Interface mutations in a nanobody designed against CheD

The starting design is a nanobody (VHH) of 119 residues that has no reliably predicted position on its target, the probable chemoreceptor glutamine deamidase CheD from Haloferacales. All structures and outcomes here come from computation, not from measurement.

Target sequence: MTRDRQRRSSAQLKQVGIAEYAVVTDETVLSTSGVGSCLGIVLRDSFNDVSGLIHVMLPTAEESRDGNPAKFVDTGLPLLIEEMVEAGASKRRLEGWVVGGSEMLSFSSDGDSIGGRNIAAAKQGFKQYGIDVAGTDVGGSHGRSIRFDPASESVSIQTAADNTTQTI

Starting design: QVQLQESGGGLVQPGGSLRLSCAASGFNLNSGPNYWVRQAPEKGLEWVSTILVLEDSTYYKDSVKGRFTVSRDNAKNTLYLQMNSLKPEDAAQYYCARRDVTTGEFPYRGQGTQVTVSS

The predicted pose of the binder on its target:
């Protein structure tokens, strides 16, 4: 018999904003919304019970004057990993989910979509850092909201266009 | 007891250099990311630079790139910020900091060291 998960979900939720990240070591649900061409990336070490969520906007730090490392896939991913390791995670045990990268509006002026380039950067980063892919929900033309529940180790995705929810 | 203690600030002319130090005690700087942040009078806390343990990767606010260099000496458990080509805009109280991973804020910092840039 599962404990009252609805009570835990409504009692402890950490919302992560654009170009921000959070790490939790309990069953606090991590959430982010407004994921269009951006990505929500979830990392989890189930053995040490450490979870992280980052909401990145652009694939590389060279694309902006903003030096905030959490804004970019290439700088935000190693930052999230290191913060999770400080919280007790083992780098070798990380698995991850990548969600977002839609093409809601026009493509960027450089010929490639921002969403597509974000997806490619995340795939490259997972390979570079040895992160096992636990799930993806990328591309398309819809906005997404993400919730990661450490207790069930699942990502719930709400699609803005039809208000449906899927779990990966 | 966990402490961070900044030093090395002072008064310099525009174009001058300073080297800030941050001695850590009670924890190992090599346990996670380290930050330099600064605060000018009547302004909020502003991120300046980050150094990771992973590959010793460094990141800088755009306005300081090429002029500031962050480094860490693990044997001395000390963080450094080499500041070159200082501008009046760089005048602030400088802190080394650790981030609270839950809140995203920088509550773990020392008392700071003052950098003043004037002719």

Residues are numbered sequentially along each chain, without an antibody numbering scheme. Every mutation is in the binder, and each candidate is compared with the parent sequence, meaning the best design so far.

1. V101W replaces a CDR3 valine, whose contacts are unknown, with the largest aromatic side chain. Following this mutation, the binder is predicted to bind less tightly. Its placement remains uncertain, so no particular clash can be blamed.

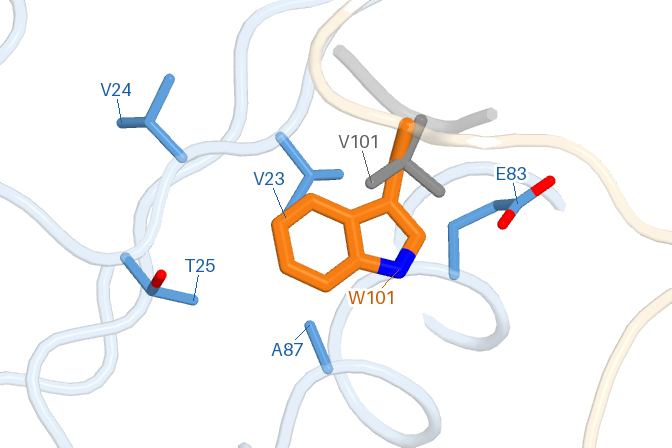
V101W near target V23, E83 and A87, with the old side chain in gray, the new one in orange and target residues in blue. The close-ups each come from a single predicted structure, whose polar contacts are dashed; the text follows the consensus of the predictions, so the two can differ.

2. Y59Q exchanges a CDR2 tyrosine with no assigned partner for a flexible amide. According to the prediction, this makes the binder worse at holding the target. Losing the ring may remove useful packing surface, although neither model is firm enough to show it.

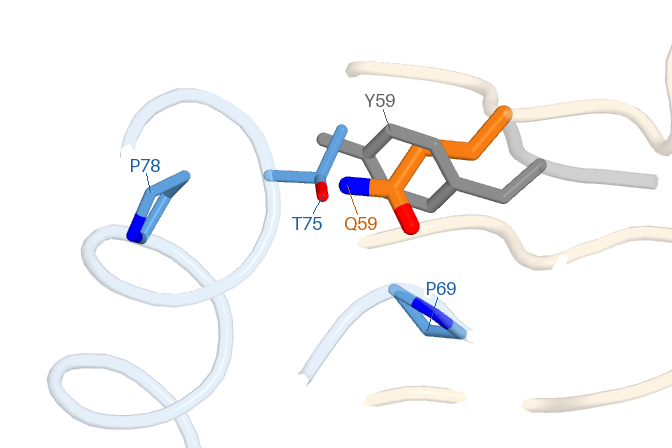
Y59Q with target P69, T75 and P78.

3. G32H adds an imidazole side chain to a CDR1 glycine whose surroundings are undefined. The candidate underperforms the parent sequence in the calculation. No dependable interface emerges; one possibility is that the loop needs the backbone freedom of glycine.

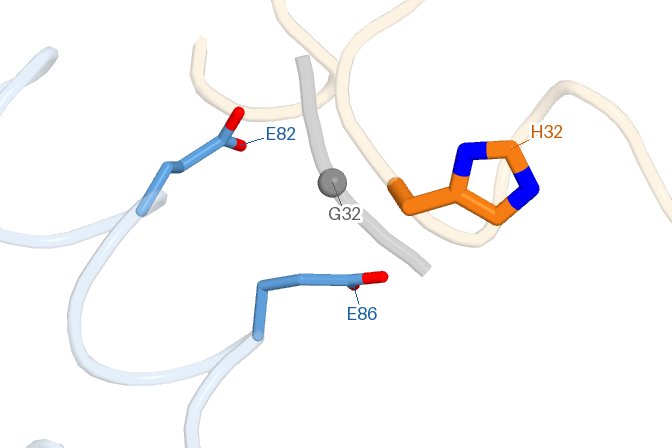
G32H beside target E82 and E86.

4. P33Y substitutes tyrosine for the adjacent CDR1 proline, also without known contacts. Predicted affinity worsens. The binder is still not clearly placed, but proline restricts the backbone, and its removal may loosen the loop.

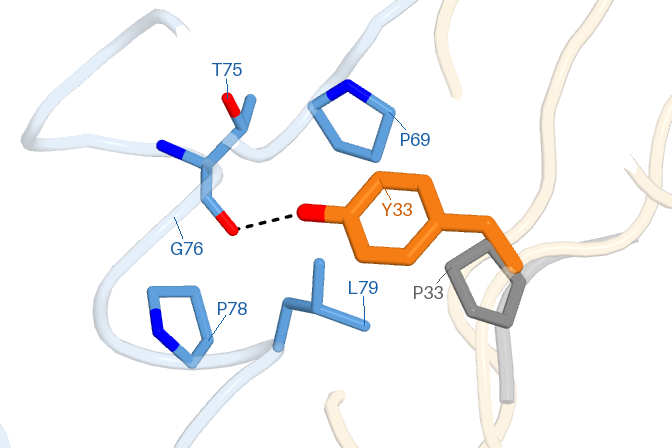
P33Y near target P69, T75 and L79, with the parent overlaid on the new pose.

5. L52R puts a positive charge in place of a CDR2 leucine whose partners cannot be identified. The resulting binder is expected to hold the target less tightly. With both placements uncertain, contacts offer no explanation.

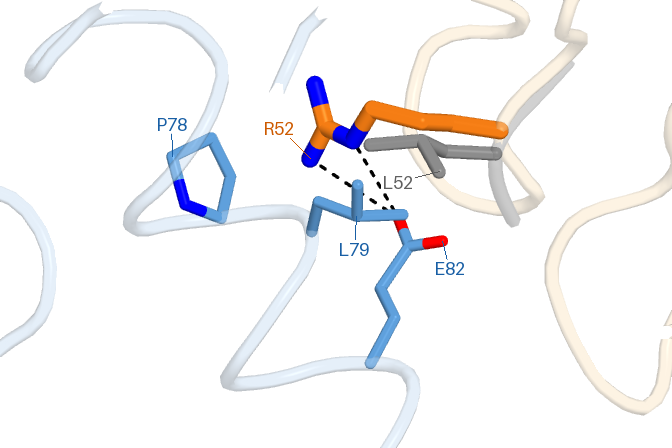
L52R with target P78, L79 and E82.

6. P33K changes the same unplaced CDR1 proline to a long, charged lysine. The prediction makes this binder worse at holding CheD, again without a trustworthy pose. That two dissimilar replacements both lose suggests that proline itself is useful. The starting design remains the parent sequence.

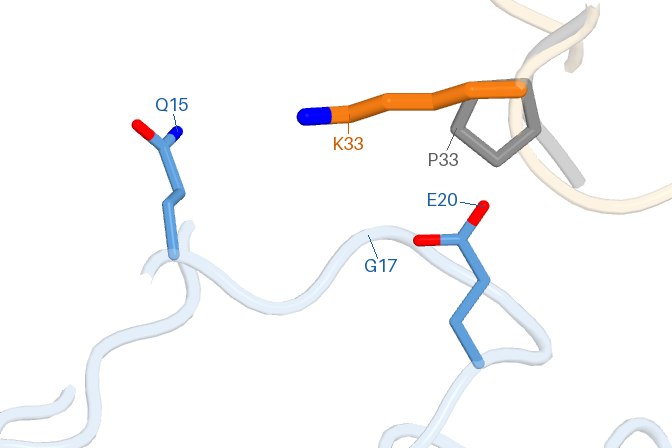
P33K near target Q15, G17 and E20, with the parent overlaid on the new pose.

7. L54V/T102Y shortens a CDR2 leucine and replaces a CDR3 threonine with tyrosine; neither original residue has defined contacts. As modelled, the candidate outperforms the parent sequence, and both mutations are carried forward. The binder now has a defined position. Its V54 rests against target E82, with a backbone hydrogen bond to that residue. Its Y102 makes a backbone hydrogen bond to target K14 and lies against K14, V24 and T28. The broad ring plausibly suits the nonpolar parts of these side chains, but the gain cannot be assigned to either mutation alone.

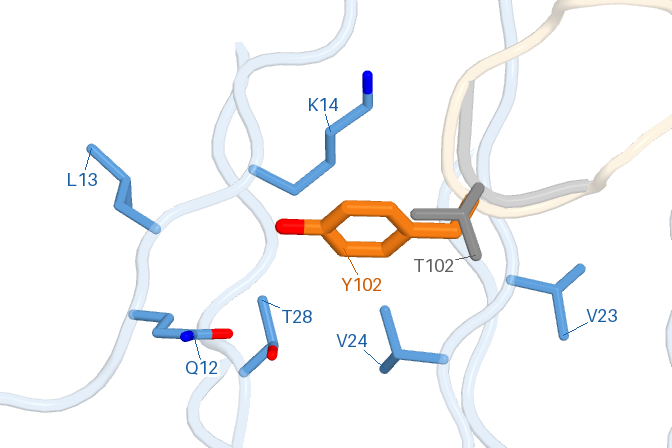
T102Y among target K14, V24 and T28.

8. V101F enlarges a valine that now fits against target V23 and E83 and shares a main-chain hydrogen bond with V23. Computed affinity falls sharply, and the binder loses its defined position. A phenyl ring may be too bulky to let the two backbones approach and pair.

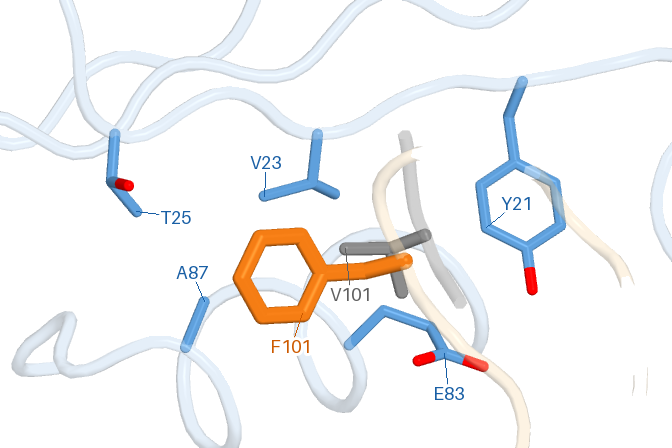
V101F with target Y21, V23 and E83.

9. Y102F removes only the hydroxyl from the tyrosine lying on target K14, V24 and T28. After this mutation, the binder is predicted to bind far less tightly, and no reliable pose remains. The contacts do not explain so large a loss, since the tyrosine's one identified hydrogen bond is a backbone interaction.

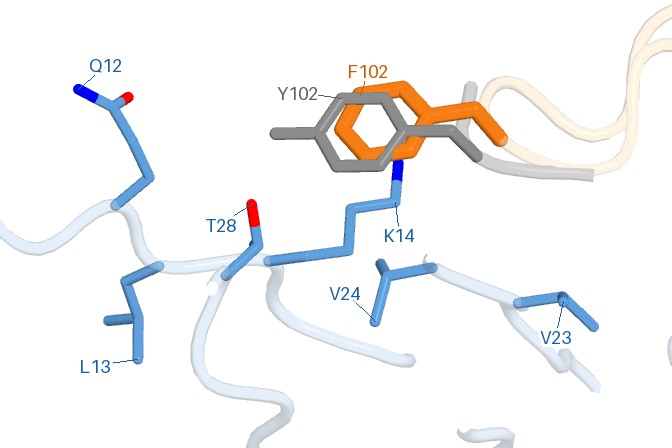
Y102F beside target K14, V24 and T28.

10. V54I adds one carbon to the CDR2 valine touching target E82. According to the prediction, the binder becomes far better at holding the target, and this candidate is the new parent sequence. I54 keeps the packing and backbone hydrogen bond at E82 while also reaching target P78 and I81. The longer branch probably covers a hydrophobic patch on this helix that valine cannot reach.

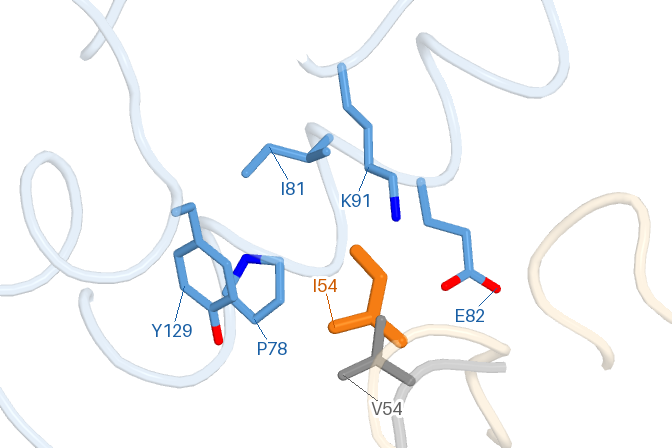
V54I with target P78, I81 and E82.

11. R99K replaces a CDR3 arginine that leans on target Y21, preserving the positive charge. The candidate is computed to outperform the parent sequence, and the mutation is kept. K99 forms a hydrogen bond to Y21 where arginine only packed. Its compact amino group may be easier to position against this strand residue than a broad guanidinium group.

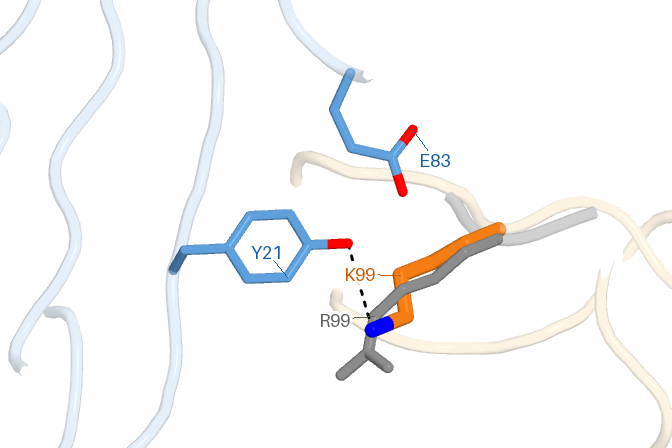
R99K beside target Y21 and E83.

12. K99D exchanges the lysine bonded to target Y21 for a short, acidic residue. Predicted affinity worsens greatly, and the placement becomes uncertain. Aspartate probably cannot span the same distance as lysine or arginine, and it may be repelled by nearby target E83.

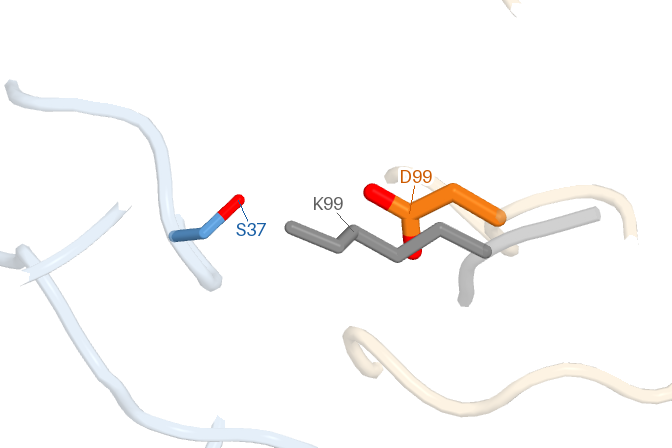
K99D near target S37, with the parent overlaid on the new pose.

13. L52R recurs in the present parent sequence, where the leucine lies against target P78, L79 and E82. With this mutation, the binder is expected to bind far less tightly, and it has no dependable pose. Although arginine could in principle pair with E82, it would probably bury charge against the nonpolar proline and leucine.

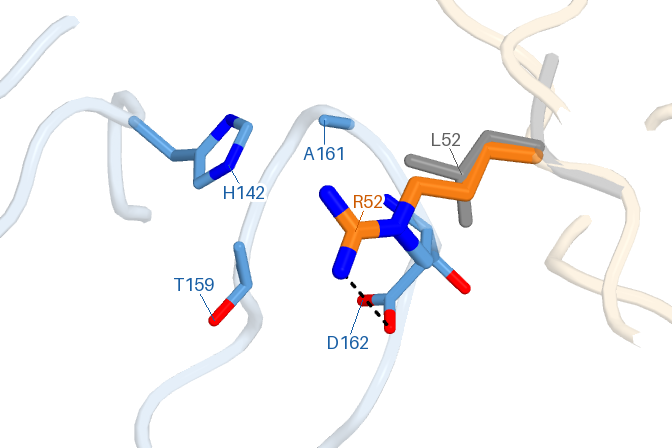
L52R near target H142, T159 and D162, with the parent overlaid on the new pose.

14. Y102S removes the ring that, in this parent sequence, covers target K14 and V24. The prediction leaves the binder far worse at holding the target. S102 retains the backbone hydrogen bond to K14 but loses the packing. Taken with Y102F, this suggests that neither a small hydroxyl-bearing residue nor a bare ring can stand in for tyrosine.

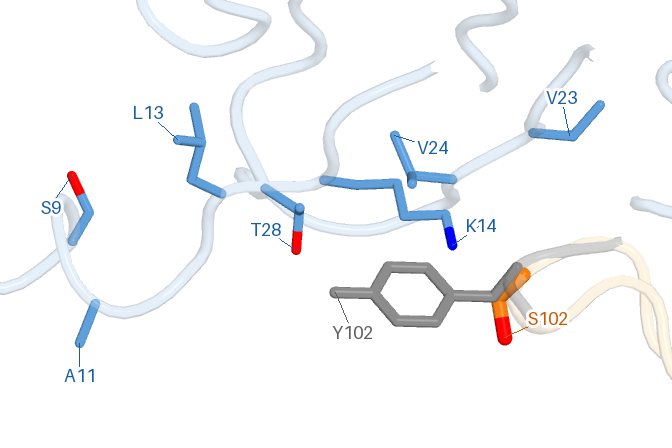
Y102S among target L13, K14 and V24.

15. G32R adds a long, basic side chain to a glycine that only grazes target E82 and E86. In the calculation, the candidate underperforms the parent sequence by a wide margin. Despite the complementary charges, it cannot be placed reliably. As with G32H, limited room or a need for glycine's flexibility may be responsible.

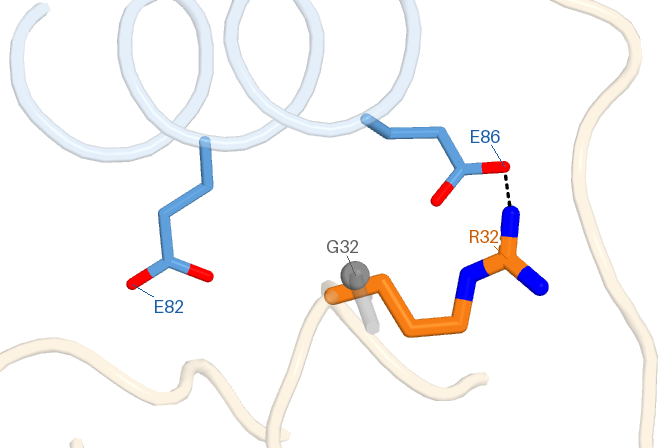
G32R with target E82 and E86.

16. L52N/V101M alters both the leucine on target P78, L79 and E82 and the valine on target V23 and E83. Modelled affinity drops steeply, leaving no credible pose. Asparagine offers a polar group to a largely nonpolar patch, while methionine may crowd the backbone pairing at V23. Either or both could cause the loss.

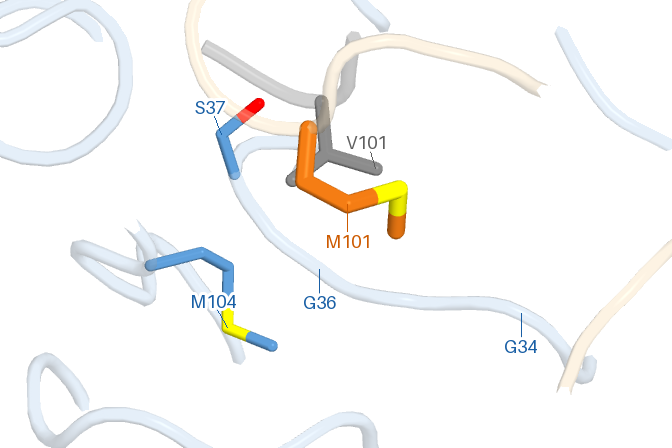
V101M near target G34, S37 and M104, with the parent overlaid on the new pose.

17. V53Q/Y102R replaces a CDR2 valine, which meets target E82 through packing and a backbone hydrogen bond, and the tyrosine on target K14 and V24. Following these mutations, the binder is predicted to bind far less tightly. Both positions keep their backbone hydrogen bonds but lose their packing. R102 gains a salt bridge to target D26 and a hydrogen bond to target T28. These polar contacts apparently fail to compensate, though the effects of the two mutations cannot be separated.

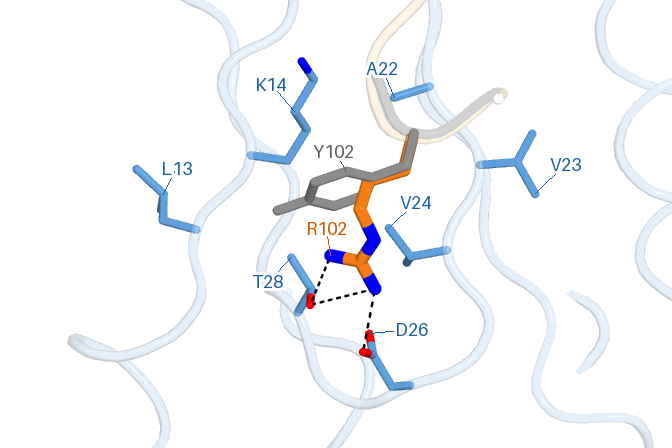
Y102R among target K14, D26 and T28.

18. V53I/T103S lengthens the valine on target E82 and trims a CDR3 threonine that just brushes target K14. According to the prediction, the pair makes the binder worse at holding the target. I53 and S103 make the same contacts as their predecessors, so the interface does not reveal the cause or which mutation is responsible.

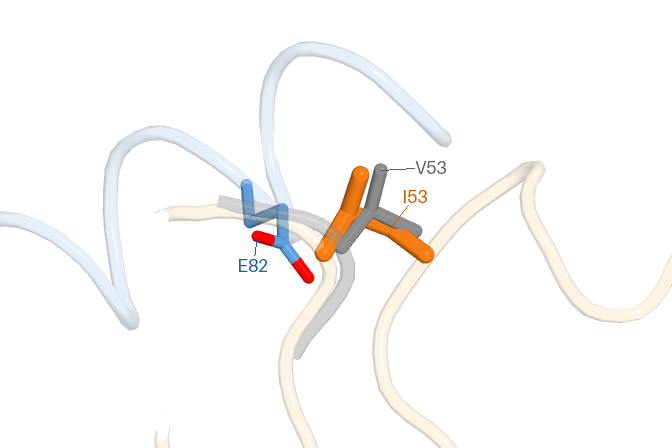
V53I beside target E82.

The best design overall is candidate 11, which differs from the start by L54I/R99K/T102Y. It is predicted to bind far better than the starting design, with a confidently modelled interface.

Final design: QVQLQESGGGLVQPGGSLRLSCAASGFNLNSGPNYWVRQAPEKGLEWVSTILVIEDSTYYKDSVKGRFTVSRDNAKNTLYLQMNSLKPEDAAQYYCARKDVYTGEFPYRGQGTQVTVSS

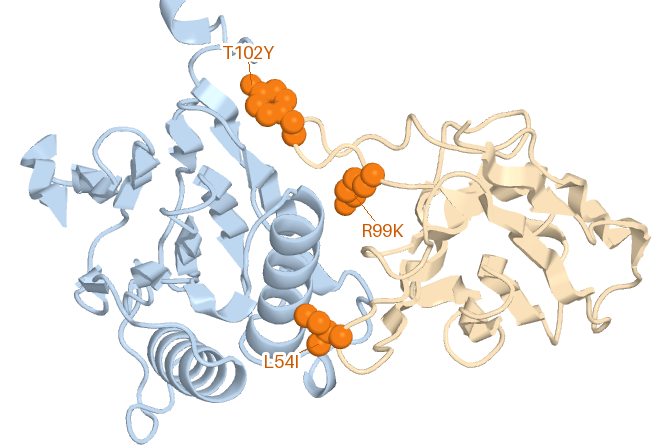
The final complex, with the target in pale blue, the binder in pale orange and the side chains that differ from the start as orange spheres.

The predictions favor a binder that covers the target's helical surface from P78 to E83 with nonpolar side chains. Binder P33, L52, V53 and I54 provide this packing, and the last two also make backbone hydrogen bonds to target E82. At binder position 54, isoleucine is strongly preferred to valine.

On the target's strands, the predictions favor three CDR3 residues: lysine at 99 to hydrogen-bond with target Y21, a compact valine at 101 to pair backbones with target V23, and tyrosine at 102 to cover target K14 and V24.

Around these patches, binder Y59 rests on target P69 and T75, and binder W47 meets target G67, N68 and P69. Binder Y35 hydrogen-bonds to target Y21 and E83, while binder D62 and R98 form salt bridges with target R65 and E86, respectively. Of these five binder positions, only 59 is tested by mutation.

The changes to avoid in the binder, as predicted, are bulky residues at 32 or 101, replacement of proline at 33 or tyrosine at 59 or 102, a positive charge at 52, and an acid at 99. Although the site carries several charges, the models favor preserving close packing and backbone hydrogen bonds over introducing arginines to meet them.